Q: The target is a SnoaL-like domain-containing protein.

Target sequence: MAEHPHAQLVRKGYEAFARGDMETLRGLMTSDCTQHVPGNHPLSGDYKGQDAIIGMYGRLAEETQGTMRAELMSLMVDGRGHVVAMHRFTADRNGKHLDENGCIVFRIVGDKATDLDECVEDIDRANEFWS

Starting antibody Fv: VH: EVQLQQSGAELVKPGSSVKISCKTSGDSFTRSYMNWVKQSHGKSLEWIGNIYPKYGSARYNQKFKGKATLTVDKSSSTAYIQLNSLTSEDSAVYYCARSDRSETNIWVFPMDYWGQGTTLTVSS VL: DIVMTQSPASLSASVGDTVTITCRASEFIYNDLTWYQQKQGGSPQLLVYAADKLADAVPSRFSGSGSGTQFSLKINRLQPEDFGTYYCQHSLGGEPAFGGGTKLEIK

This is the structural model for those sequences.
């Protein structure tokens, strides 16, 4: 079966992230794209604009000494511009290890993402890992 | 310009311990990983581990767990490797090497600056 | 663990030749492949990173290519200063590993 175009866009994003290709990721976002990282830790909050989002991804890579991975598990679409991406997140940081499921709810406008709302399985675990 | 200066050659007896230093000059010590690499005579390079000076947190190649301990002294911009329970198989040149995130791929951390190497000889 | 296999282990060539050294990863590593040059008596030096990006001050006669599991380093118009050993390395998952090296000897 053919995958929905919105799901194809998000899959392309996860693949670019896996290979570290920030230029491709920029091309998949609107200029005013916003990503929200849940929790109460130094990396939580709203990242407004491509530069802020890409900068945050670089910081994640540095803080986890290159061990961070986000494995895409499934994609769900509404056909009206929302995509839910389920993934498994793993990373090591400062002697700690995180391995949990999470998701990002994407808002697609045209052929680009404009909002990324991240959800995590356990906010307390995320807070502890990133502190 | 970043430079890494290692401590001098070591001649030690089996069963002893040694500590090799790597002093960074330049302004990148706390924001880059410091790697340690072993090169035995006529053999390839082996990654021992690295340390992130910001947290003092170290990661090790499983082969070297229990053999090597990595530490840093931020006030002197110096990284250390301690090698324990030395045998003749530990005789090698040991390099420190800085790595930093590449500009084009966030997962690529090339070792862009290397120390001059420290020769360790373990002799009975 | 990801094993890096270099070939050939050694190579003899004349000044002016074009040579190619290969590196194969046992698992998919995208473009996370770095090349180092070690001249006799010296420390390794960064040559290529991210499969095809030249490090600062590296002559354009060097080029890297490949992705996934198959990678190559090409040296055009070989110069006397290119003599030495070449190592590939991946860093995927935050645990670097080196290939066995290729010793390049000038005839």

Every structure and binding effect described here is computed rather than measured.

Numbering each chain sequentially, what does threonine in place of VH Arg59, in CDR-H2, do?

A: It is predicted to weaken binding. Arginine forms a salt bridge with target Asp92 and rests against Gln65. Threonine, short and uncharged, keeps no lasting contact.

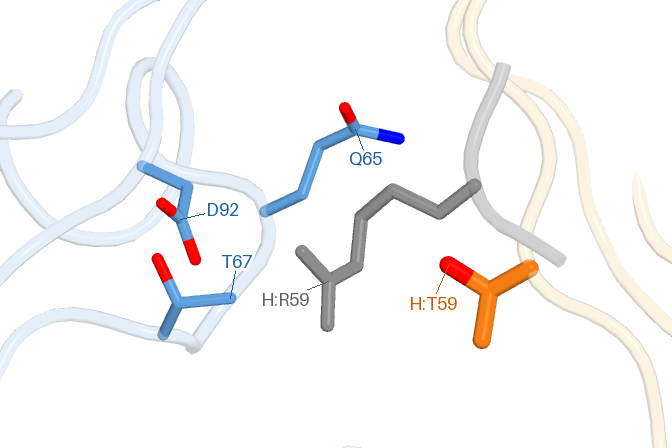
VH Arg59 to threonine near target Gln65, Thr67 and Asp92, with the old side chain gray, the new orange and target residues blue. Throughout, dashed lines are the polar contacts of just the one model drawn; a bond that most other predictions lack is treated as absent in the text.

Q: And valine in place of VH Ile106, in CDR-H3?

A: Predicted affinity decreases. Valine preserves the backbone hydrogen bond to target Gly20 and the contacts with Met22 and Ala61, but no longer reaches Tyr57. It probably underfills this hydrophobic patch.

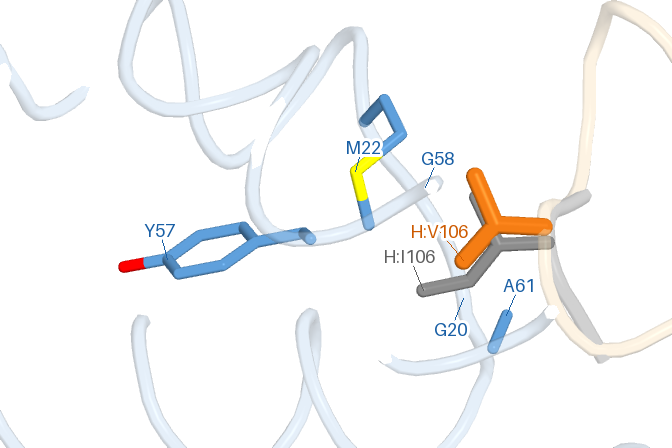
VH Ile106 to valine, with target Met22, Tyr57 and Ala61.

Q: What about serine in place of VH Tyr52, in CDR-H2?

A: This mutant comes out behind in the prediction. Tyrosine only brushes target Glu62, Glu63 and Gln65, and serine only Gln65, so the contacts explain little. The ring may support neighboring binder residues.

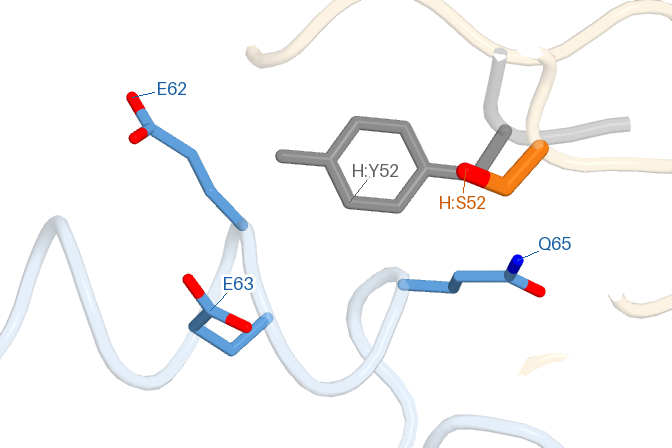
VH Tyr52 to serine, with target Glu62, Glu63 and Gln65.

Q: How does glutamate in place of VH Asn105, in CDR-H3, fare?

A: Predicted affinity increases, and this mutant becomes the reference. Locally that is surprising: asparagine's hydrogen bond to the target Arg19 backbone and its contact with Gly20 disappear, and glutamate sits near the like-charged Asp21. The benefit may arise elsewhere, as VH Arg31 gains a salt bridge with target Glu62 and VH Thr104 a backbone hydrogen bond with target Met22.

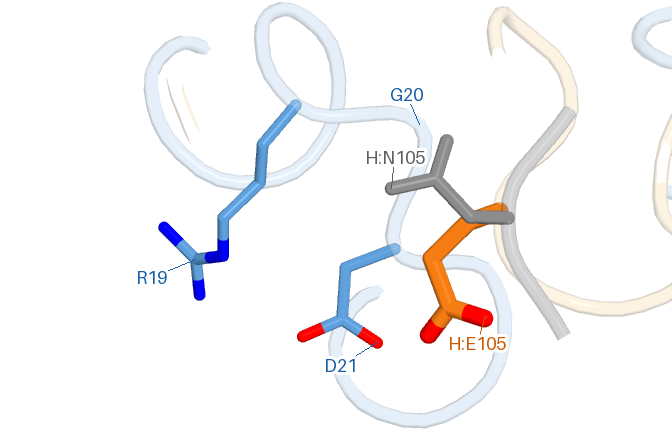
VH Asn105 to glutamate, with target Arg19, Gly20 and Asp21.

Q: What follows from phenylalanine in place of VH Trp107, in the same loop?

A: The change is predicted to weaken binding greatly. Tryptophan hydrogen-bonds to the target Phe17 backbone and lies against Phe17, Arg19, Gly20, Ala61, Gly66 and Met68. Phenylalanine keeps much of this and adds Ala18, but loses Arg19, Gly66 and the hydrogen bond. Both the indole's breadth and its NH donor may matter.

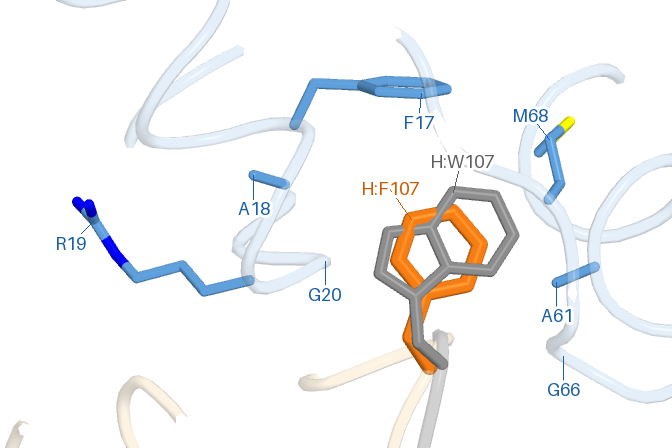
VH Trp107 to phenylalanine, with target Phe17, Arg19, Gly66 and Met68.

Q: And valine in place of VH Arg101, also in CDR-H3?

A: It is far inferior by the score. Arginine lies along target Gly58 and Glu62, hydrogen-bonding to the former's backbone and forming a salt bridge with the latter. Valine merely rests against Glu62. A new hydrogen bond from VH Tyr52 to that glutamate apparently cannot compensate.

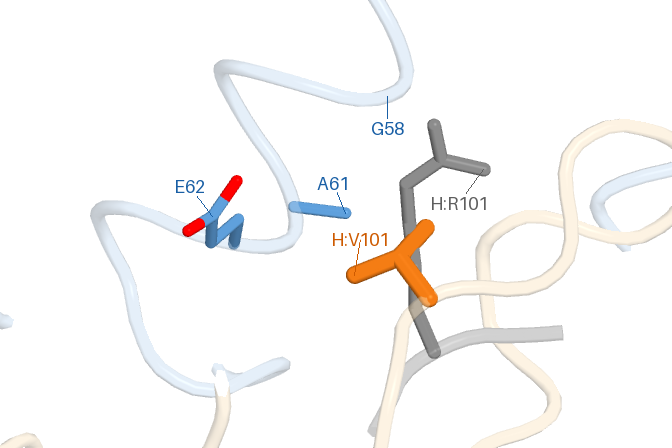
VH Arg101 to valine, with target Gly58, Ala61 and Glu62.

Q: What about leucine in place of VH Arg31, in CDR-H1, together with glutamine in place of VH Arg101?

A: Predicted affinity falls sharply. Glutamine retains the hydrogen bond and contact with target Gly58, but both arginines' salt bridges to Glu62 vanish, and leucine hardly reaches it. Lost charge pairing is a plausible cause, though neither change can be blamed alone.

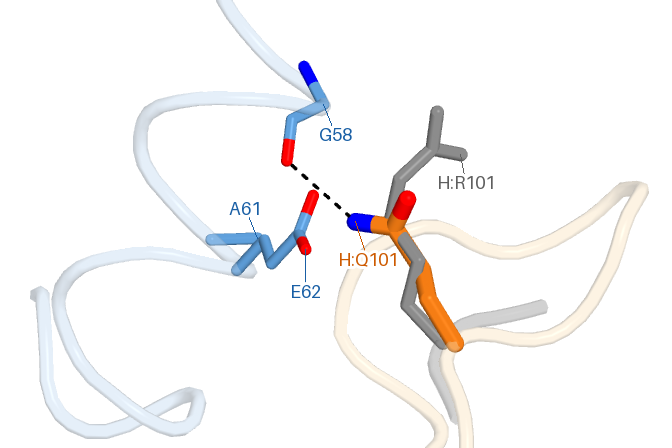
VH Arg101 to glutamine, with target Gly58, Ala61 and Glu62.

Q: How does aspartate in place of VH Ile106 do?

A: It comes out far behind in the prediction, with no reliably modelled complex. Isoleucine nestles among target Gly20, Met22, Tyr57, Gly58 and Ala61, where burying a charge is probably costly.

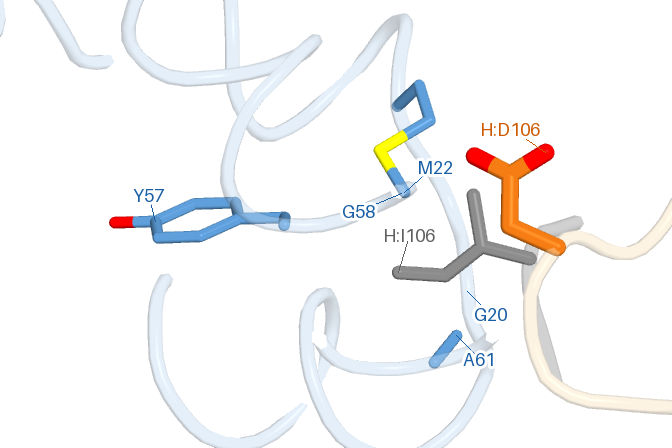
VH Ile106 to aspartate, with target Met22, Tyr57 and Ala61.

Q: And isoleucine in place of VH Arg101?

A: Binding is predicted to weaken greatly. Like valine, isoleucine touches target Glu62 but supplies neither the salt bridge nor the hydrogen bond to Gly58. Hydrophobic bulk seems a poor substitute for arginine's charged tip.

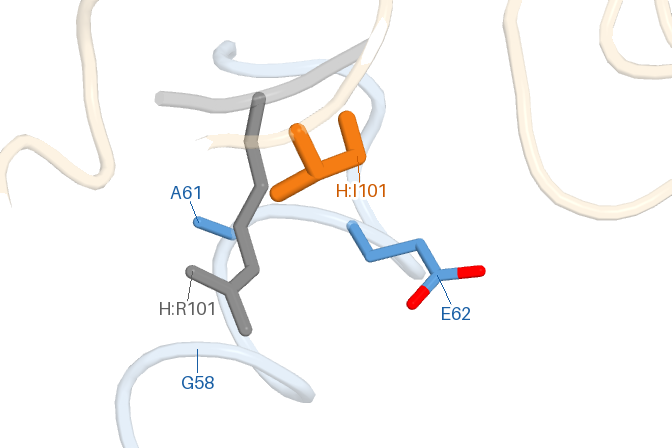
VH Arg101 to isoleucine, with target Gly58, Ala61 and Glu62.

Q: What of phenylalanine in place of VH Tyr55, in CDR-H2, with alanine in place of VL Leu92, in CDR-L3?

A: Predicted affinity is essentially unchanged, so the reference stays. Phenylalanine loses tyrosine's hydrogen bonds to target Glu63 and Arg93 but still lies against both and Asn94. Alanine, like leucine, only grazes target Arg69. The hydroxyl looks dispensable, unless the changes offset each other.

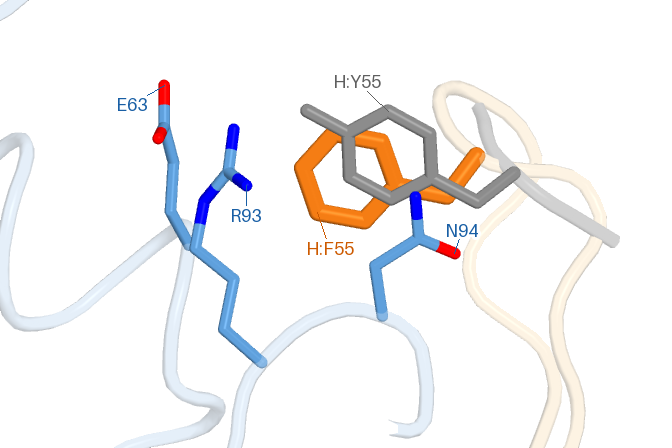
VH Tyr55 to phenylalanine, with target Glu63, Arg93 and Asn94.

Q: What does leucine in place of VH Thr104, in CDR-H3, do?

A: The mutant is far inferior by the score. The backbone hydrogen bond to target Met22 is lost, and leucine only skims Gly20, Asp21 and Met22. Since threonine's contact is through its backbone, its side chain may serve to shape the loop.

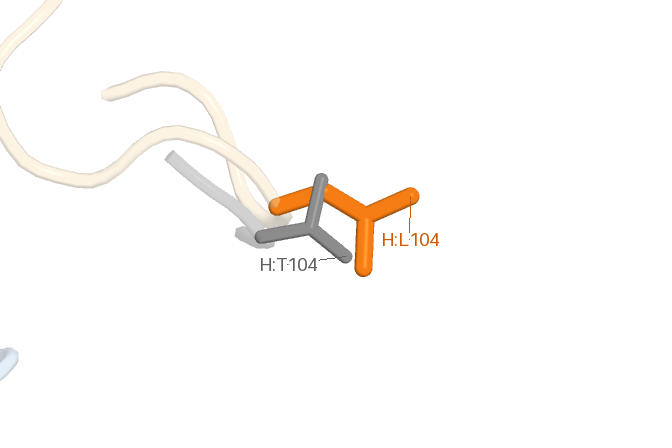
VH Thr104 to leucine, with no target residue near enough to draw.

Q: And tyrosine in place of VH Glu105, with asparagine in place of VL Gly93, in CDR-L3?

A: Together they are predicted to strengthen binding, and both enter the reference. Tyrosine rests against target Asp21, where glutamate brought a like charge. Asparagine, like glycine, has only glancing contact with target Gly66, Thr67 and Arg69. Relieved repulsion and added ring contact could explain the gain, but neither change is isolated.

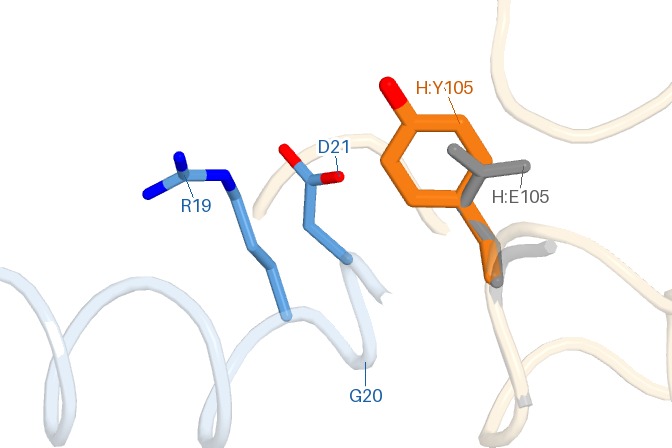
VH Glu105 to tyrosine, with target Arg19, Gly20 and Asp21.

Q: In this reference, how does valine in place of VH Arg101 fare?

A: Predicted affinity again drops steeply. Valine touches target Glu62 but forfeits the salt bridge and the Gly58 hydrogen bond, so the preference for arginine holds in both backgrounds.

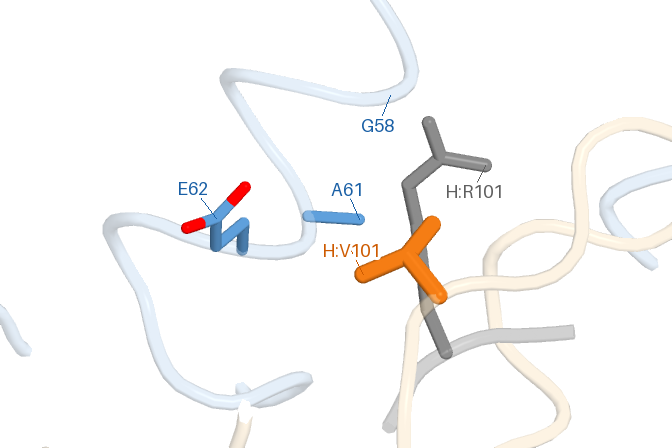
VH Arg101 to valine, with target Gly58, Ala61 and Glu62.

Q: What about arginine in place of VH Tyr55, with phenylalanine in place of VH Trp107?

A: The pair comes out behind in the prediction. Arginine trades tyrosine's hydrogen bonds for a salt bridge with target Glu63, but brings positive charge near Arg93. Phenylalanine again lacks the bond to target Phe17, and VH Arg101 loses its salt bridge with target Glu62. Phenylalanine's earlier result makes it a suspect, while the new arginine's own effect is unclear.

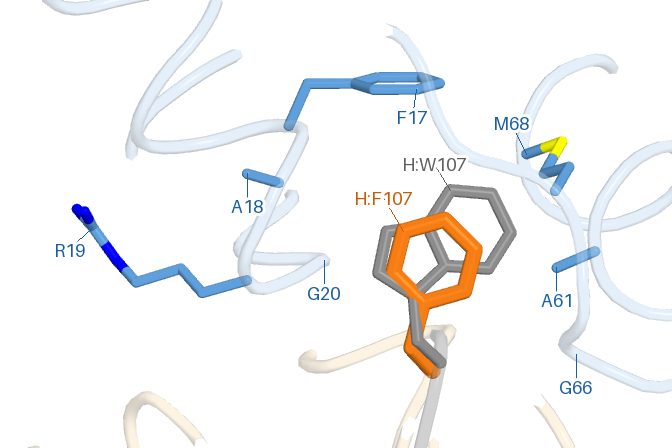
VH Trp107 to phenylalanine, with target Phe17, Arg19, Gly66 and Met68.

Q: And lysine in place of VH Thr104?

A: It is predicted to weaken binding greatly. The backbone hydrogen bond to target Met22 survives, so losing it cannot explain both lysine and leucine. VH Trp107 loses contact with target Gly66, and VH Phe109 with target Gln65. Longer side chains may disturb the loop, though the contacts do not settle this.

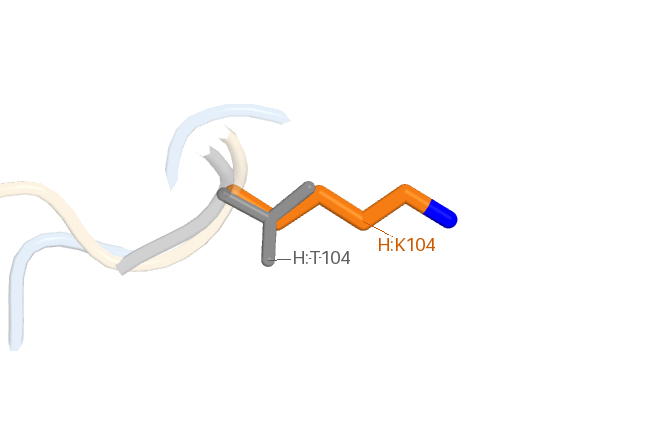
VH Thr104 to lysine, with no target residue near enough to draw.

Q: What happens with serine in place of VH Tyr33, in CDR-H1, and lysine in place of VH Trp107?

A: The mutant falls far behind in the prediction, and no dependable binding arrangement emerges. In the reference, tyrosine lies against target Glu62 and Gln65 and hydrogen-bonds to their backbones, while tryptophan covers the patch around Phe17 and Met68. Serine is probably too short and lysine too polar, but their effects cannot be separated.

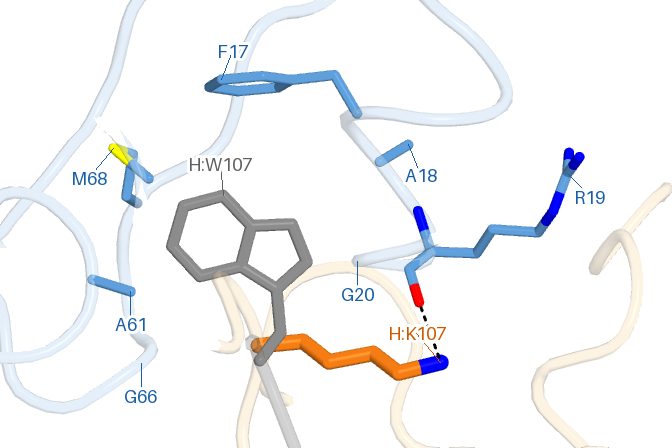
VH Trp107 to lysine, with target Phe17, Ala61 and Met68.

Q: And tyrosine in place of VL Leu92?

A: It finishes about level in the prediction, and the reference stands. Leucine has no lasting target contact here, whereas tyrosine touches and hydrogen-bonds to target Arg69. Meanwhile VH Arg59 loses contact with target Gln65. An extra bond at the interface's edge need not bring a net gain.

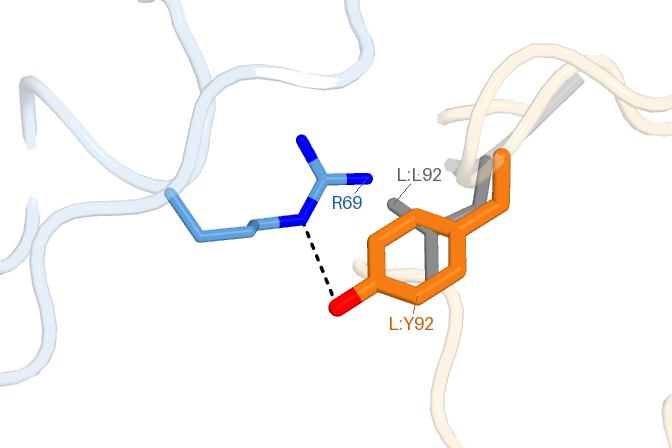
VL Leu92 to tyrosine, with target Arg69.

Q: Which design is best overall?

A: The one with tyrosine in place of the original VH Asn105 and asparagine in place of VL Gly93. It comes out far ahead of the start in the prediction, with a confidently modelled interface.

Final sequence: VH: EVQLQQSGAELVKPGSSVKISCKTSGDSFTRSYMNWVKQSHGKSLEWIGNIYPKYGSARYNQKFKGKATLTVDKSSSTAYIQLNSLTSEDSAVYYCARSDRSETYIWVFPMDYWGQGTTLTVSS VL: DIVMTQSPASLSASVGDTVTITCRASEFIYNDLTWYQQKQGGSPQLLVYAADKLADAVPSRFSGSGSGTQFSLKINRLQPEDFGTYYCQHSLNGEPAFGGGTKLEIK

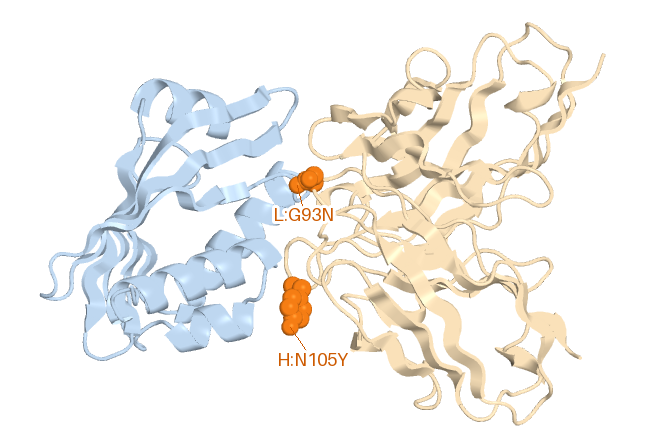
The final complex, with the target pale blue, the binder pale orange and side chains differing from the start as orange spheres.

Q: What does this target want from a binder?

A: The predictions favor a CDR-H3 combining hydrophobic fit with charge pairing: tryptophan at VH 107 against target Phe17 and Met68, isoleucine at VH 106 reaching target Met22 and Tyr57, and arginine at VH 101 for target Gly58 and Glu62. They also favor threonine at VH 104 and, alongside VL Asn93, tyrosine at VH 105 beside target Asp21.

Around that loop, they support keeping VH Arg59 for target Asp92 and the ring of VH Tyr52. VH Tyr33 and an aromatic residue at VH 55 make persistent contacts, though neither position is changed alone. VL 92 appears tolerant.

The changes to avoid, by these predictions, are shrinking or adding charge to the hydrophobic anchors at VH 106 and 107, removing the positive charge at VH 59 or 101, and lengthening the side chain at VH 104.